Engineer: The target is a TlpA family protein disulfide reductase from Myxococcaceae.

Target sequence: MVSLAMMEANKVGAVPPQASAAPALQLRRHGGGTMALSDLKGQVVMLDFWATWCPPCKAEMPTLIKLAREYEAQGLAFVAVSQDEDDVAEELVGHYLRSERPELAPYIVYGGDAIAQEFKVEALPTLYFLDRDGKVLNVHRGMMDEDEMRRNIETALKKQ

Starting nanobody, numbered sequentially along the chain: QVQLVESGGGLVQAGGSLRLSCVVSGSISGDYLMGWYRQAPGKQRELVAAISTDGFTVYVDSVKGRFTISKDNAKKTVYLQMNSLKPEDTADYFCNLKTFEGLGNHVWGQGTQVTVSS

The two are predicted to dock like this:
């Protein structure tokens, strides 16, 4: 039990293994349509893994949305990958959006279990920063504060 | 330490009904999702129904209109009312709790067998 708290620590500096199949995998957008991560080449990506039953995930959403809007013109994309059970994820997330966070809707995708496996997502929240070529620059498990998010975004945007 | 204990499984004829219960021991703080999963022989465990902290319910398509998930907070119990049972509903049924007490902590019950004869 105690050792799990040490794994949550912000000690991540190592880049996890690159997932070779993940960029082409199809994700369903909230509200209709699909995308693949490869569609975002040319942009820096904040890739967030979250669930409706994860309070710290939900607590980070206002900051993530603010930063997504602030850096959009500089080439930042934000993708929020639901880890709710796929068969019911659209209903669970839809309920959350209507009751608490409608502004998150444009960033929500579903069907990301395969991507989460490729990125070795084992805890929530998990936040990835991808460069303009889709390579992993950094990963953070657990909550990240706004200053740290900004540092990661700005570092990624400076990288060609 | 949270534990989940299921009951209410058994043998029933097609068209019949069963009510499963899942008693939660211990304390849950914060948001959660409680659900029922099932696993037929040789198949992967699949979600059946879930209920959130605020009482929002979701169902997979195969059980919509036949199954109802509900909860009684005072009794710390989640129920699955299963009506119009079909042989395809035969499986071990497991109660599940998703909560953020620790890193992605999930709790499973021991399961209760439901057998639907034709």

Analyst: All structures and binding effects here are predictions, with no binder made or tested.

Engineer: What happens in the first round, with Asp54→Tyr, Phe56→Trp, Phe100→Trp and Leu103→Val in the nanobody?

Analyst: Predicted affinity decreases sharply. Tyr54 loses the hydrogen bond that aspartate makes to target His95. Trp56 lies against target His95 and Tyr96 but leaves Glu91 and Leu92. Trp100 spreads from target Pro56 onto Cys54 and Pro55, and Val103 meets target Ala123, apparently without making up for those losses.

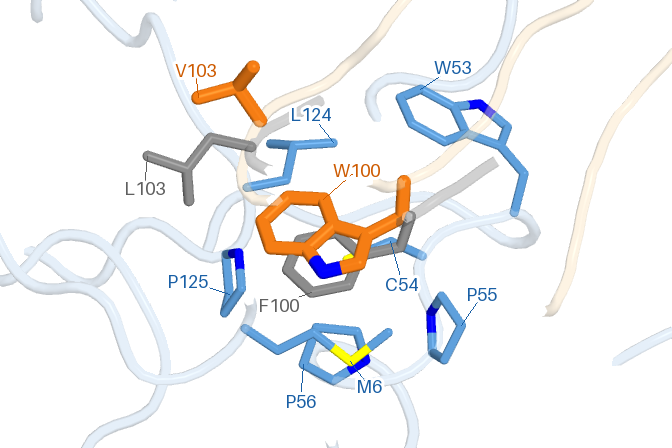
Phe100→Trp and Leu103→Val near target Cys54, Pro55, Pro56 and Leu124, with old side chains gray, new ones orange and target residues blue. In every panel, a dashed line is a polar contact in that particular model; the description keeps to bonds found in a majority of the models.

Engineer: From the starting design again, what about Phe56→Val, Val58→Ala and Leu103→Phe?

Analyst: Computed binding goes up, and this becomes the parent. In CDR3, Leu103 only grazes the target, whereas Phe103 rests against its Trp53 and its loop from Val121 to Leu124. A broad ring plausibly suits that largely nonpolar patch, though no swap is isolated. In CDR2, Val56 keeps target His95 and Ala58 keeps target Val88, Glu91 and Leu92, while Asp54 loses its hydrogen bond.

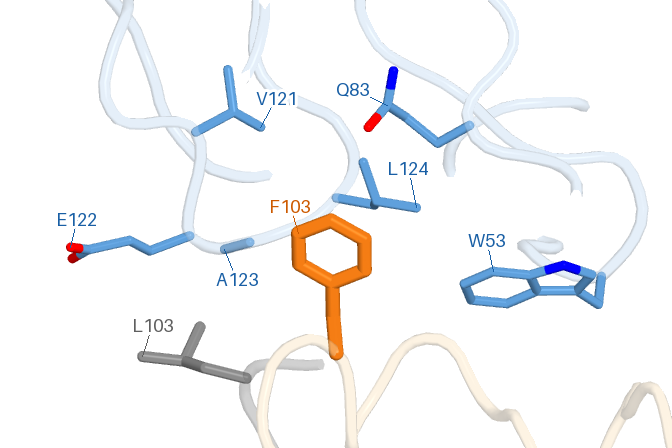
Leu103→Phe beside target Trp53 and Val121 to Leu124, with the old binder laid onto the new pose.

Engineer: On that parent, Asp31→Asn, Tyr32→Phe and Phe100→Tyr?

Analyst: That brings a large predicted loss. Neutral Asn31 gives up the salt bridge to target Lys58, and the binder's residues 32 and 106 lose touch with target Trp53. Yet Tyr100 adds contact with target Trp53 and Leu124, including a backbone hydrogen bond to the latter, so the contacts explain the drop only partly.

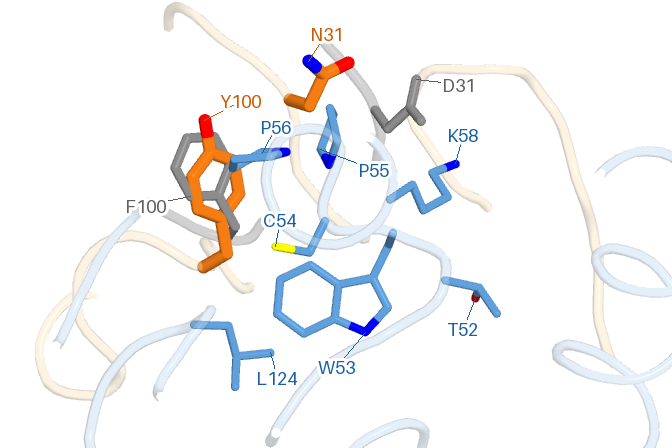
Phe100→Tyr and Asp31→Asn with target Trp53, Pro55, Lys58 and Leu124.

Engineer: How about Val56→Pro, Ala58→Asn and Phe103→Ile?

Analyst: Computed binding goes down steeply. The nanobody cannot be placed reliably on the target, so there are no new contacts to compare. Proline might distort CDR2, but that is conjecture.

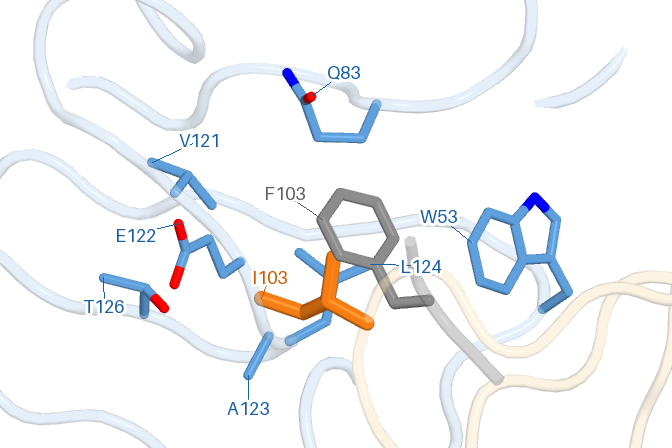
Phe103→Ile near target Trp53 and Val121 to Leu124, with the variant laid onto the parent's pose.

Engineer: And Thr57→His, Tyr59→Val and Phe100→Lys?

Analyst: Predicted affinity decreases greatly. Lys100 keeps target Cys54 and Pro56 but loses Pro55, perhaps because a flexible, charged chain covers prolines less well than a ring. His57 loses a faint contact with target Glu91, Val59 stays peripheral, and Ala58 between them slips off target Leu92.

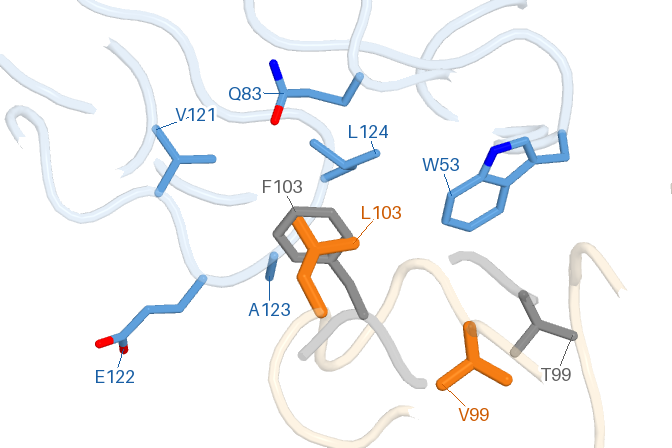
Phe103→Leu and Thr99→Val near target Trp53 and Val121 to Leu124.

Engineer: What do Asp31→Gly, Thr99→Val, Phe103→Leu and His106→Ser do, in the round just before that one?

Analyst: They give a predicted loss. Gly31 has no side chain to pair with target Lys58, Ser106 leaves target Trp53, and Leu103 misses target Val121, while Val99 remains marginal. Leu103's backbone hydrogen bond to target Glu122 and new salt bridges elsewhere seem insufficient to compensate.

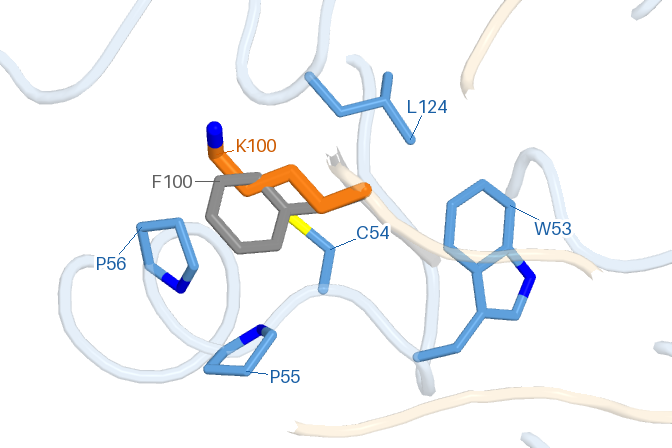
Phe100→Lys beside target Cys54, Pro55 and Pro56.

Engineer: What follows from Asp31→Gly, Ser52→Thr, Thr53→Ser and Phe100→Tyr?

Analyst: Predicted affinity increases, and all four swaps enter the parent. Tyr100 covers target Trp53 through Pro56 plus Leu124, bonding backbone to backbone with Leu124. Thr52 gains contact with target Trp53, while the binder's Ser53 makes no lasting contact. Gly31 surrenders target Lys58, but binder Asp54 takes over that salt bridge, and binder Lys64 and Lys98 pair with target Glu91 and Glu85, respectively. Some packing goes, including Phe103 against target Trp53. Since Tyr100 and Gly31 each appear in an earlier losing round, the combination probably matters.

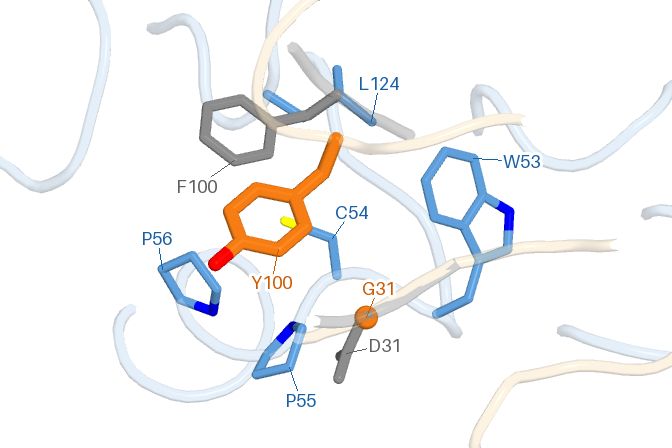
Phe100→Tyr and Asp31→Gly by target Trp53 to Pro56 and Leu124, with the old binder laid onto the new pose.

Engineer: From there, Ser53→Ile, Ala58→Asn and Tyr100→Ile?

Analyst: The predicted loss is large. Ile100 keeps the backbone bond but lets go of target Pro55, which Ile53 now touches. Asn58 has the same neighbours as alanine, so its polar amide may sit poorly against target Val88 and Leu92.

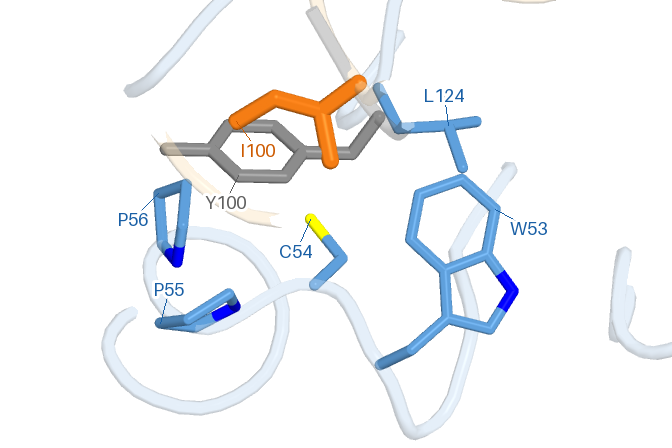
Tyr100→Ile with target Trp53 to Pro56 and Leu124.

Engineer: What about Leu33→Ile, Thr57→Met, Thr99→Ile and Phe103→Asn?

Analyst: Computed binding goes down. The first three positions change their contacts little, but small, polar Asn103 abandons the target loop except for a brush with Glu122. Tyr100 also loses target Leu124 and Thr52 loses target Trp53, suggesting that a hydrophobic residue at 103 helps seat other parts of the binder.

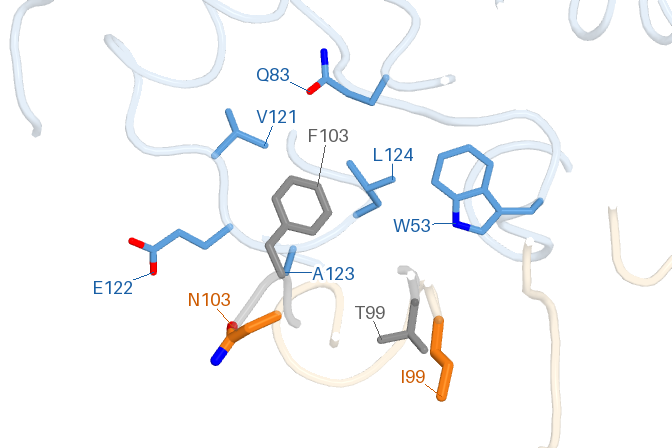
Phe103→Asn and Thr99→Ile near target Trp53 and Val121 to Leu124.

Engineer: And Ser53→Arg, Asp54→Glu, Ala58→Phe and Tyr59→Phe?

Analyst: Predicted affinity decreases markedly. Glu54 keeps the charge but loses the salt bridge to target Lys58, and Thr52 comes off target Trp53. Phe58 reaches only the residues alanine already touches, so its bulk may crowd them. Arg53 and Phe59 gain no contacts.

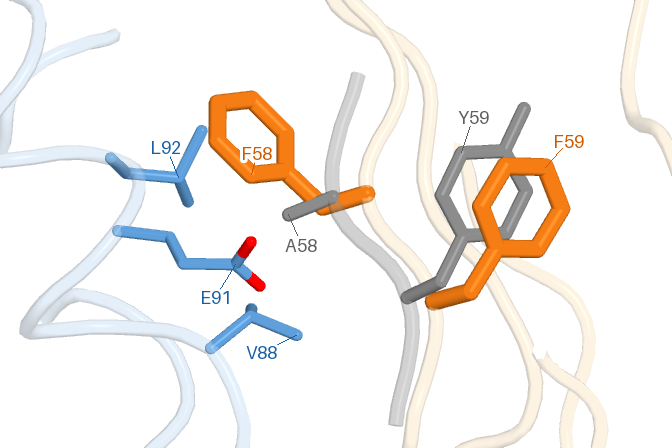
Ala58→Phe and Tyr59→Phe beside target Val88, Glu91 and Leu92.

Engineer: How do Lys98→Ser, Tyr100→Arg, Gly102→Asn and Gly104→Ser fare?

Analyst: The result is a predicted loss. Short, neutral Ser98 forfeits the salt bridge to target Glu85 and most contact with Trp53. Arg100 hydrogen-bonds to the backbone of target Leu124 but leaves Trp53 and Pro55. Asn102 and Ser104 only skim the surface, and Phe103 between them loses target Val121 and Ala123 while gaining Trp53 and Gln83.

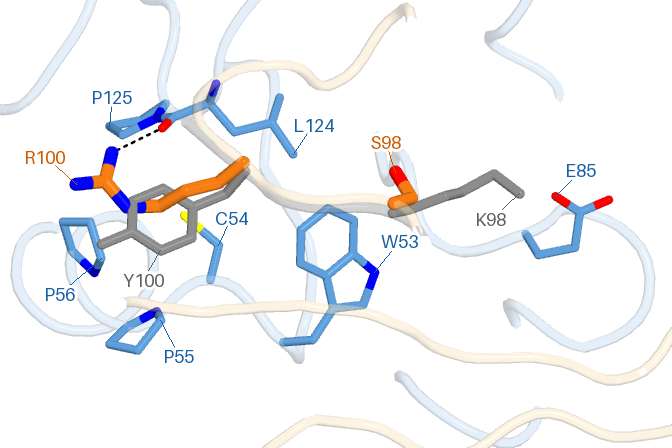
Tyr100→Arg and Lys98→Ser with target Trp53, Pro55, Glu85 and Leu124.

Engineer: What of Ser53→Asn, Tyr59→Lys, Gly102→Asp and Phe103→Ile?

Analyst: Computed binding is about unchanged, so the parent stays. Ile103 loses target Ala123 but holds Val121, Glu122 and Leu124, along with the parent's backbone bond to Glu122. The other three sit at the fringe. Position 103 therefore seems not to need an aromatic ring.

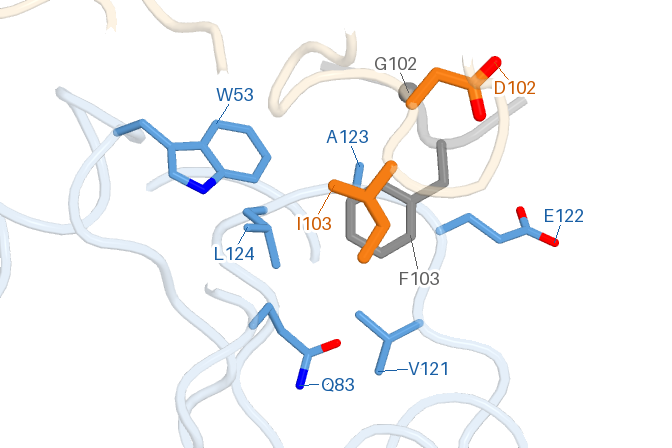
Phe103→Ile and Gly102→Asp beside target Val121 to Leu124.

Engineer: And Tyr32→Arg, Thr52→Ser, Tyr100→Pro and His106→Asn?

Analyst: Computed binding goes down a long way. Pro100 retains the backbone bond to target Leu124 but loses both Pro55 and Pro56. Ser52, lacking threonine's methyl group, only brushes target Trp53. Contacts at binder positions 32 and 106 hardly change, so lost packing is the likelier cause.

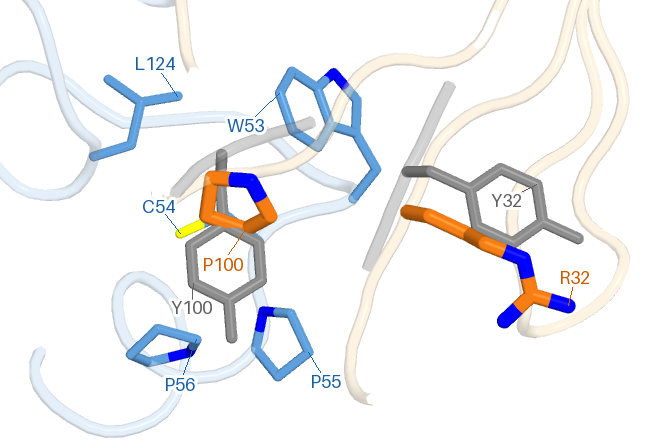
Tyr100→Pro and Tyr32→Arg near target Trp53 to Pro56 and Leu124.

Engineer: What happens with Tyr59→Arg, Lys98→Arg, Tyr100→Gln and Phe103→Tyr?

Analyst: Predicted affinity decreases. Arg98 still pairs with target Glu85 but leaves Trp53, and Gln100 keeps its backbone bond while packing only against target Pro56. Those losses appear to outweigh Tyr103's added contact with target Trp53 and hydrogen bond to Gln83. Arg59 stays at the edge.

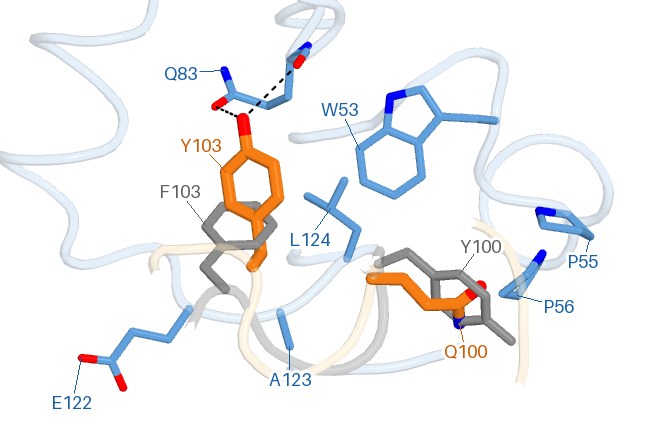
Phe103→Tyr and Tyr100→Gln with target Trp53, Pro56, Gln83 and Leu124.

Engineer: How about Gly102→Ser, Gly104→Ala and His106→Ser?

Analyst: Predicted affinity holds roughly steady, and the parent is kept. Ser102 and Ser106 make little or no contact, like the residues they replace. Ala104 gains packing and a backbone hydrogen bond with target Glu122, and the contacts do not explain why that brings no benefit.

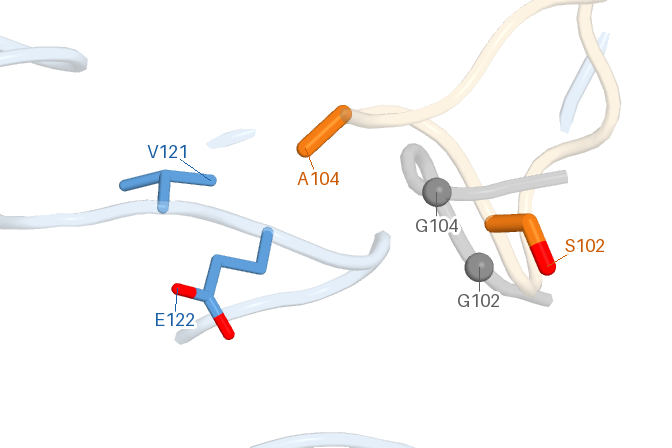
Gly104→Ala and Gly102→Ser by target Val121 and Glu122, with the old binder laid onto the new pose.

Engineer: Which design is best overall?

Analyst: The parent from round seven, with a large predicted gain over the start and a confidently modelled interface. It carries Asp31→Gly, Ser52→Thr, Thr53→Ser, Phe56→Val, Val58→Ala, Phe100→Tyr and Leu103→Phe.

Its sequence: QVQLVESGGGLVQAGGSLRLSCVVSGSISGGYLMGWYRQAPGKQRELVAAITSDGVTAYVDSVKGRFTISKDNAKKTVYLQMNSLKPEDTADYFCNLKTYEGFGNHVWGQGTQVTVSS

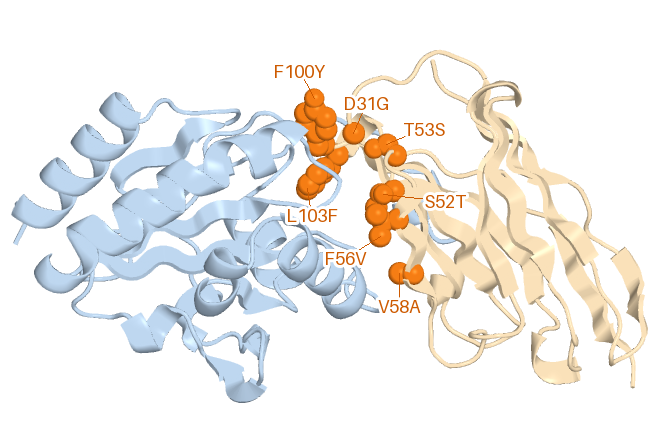
The whole final complex, with the target pale blue, the binder pale orange and side chains that differ from the start as orange spheres.

Engineer: So what does this target want from a binder?

Analyst: The swaps come in groups, so individual preferences are inferred. The predictions favor tyrosine at binder position 100, covering target Trp53 through Pro56 and Leu124, and a sizeable hydrophobic residue at 103, phenylalanine or isoleucine, against target Val121 to Leu124. Binder Leu33, Thr52 and Lys98 surround target Trp53. Compact Val56 and Ala58 suit the target's stretch from Val88 to His95, while binder Asp54, Lys64 and Lys98 complement the charges of target Lys58, Glu91 and Glu85.

The predictions disfavor designs that drop the aromatic ring at 100, put a small polar residue at 103, place asparagine or a bulky ring at 58, or leave target Lys58 without an acidic partner.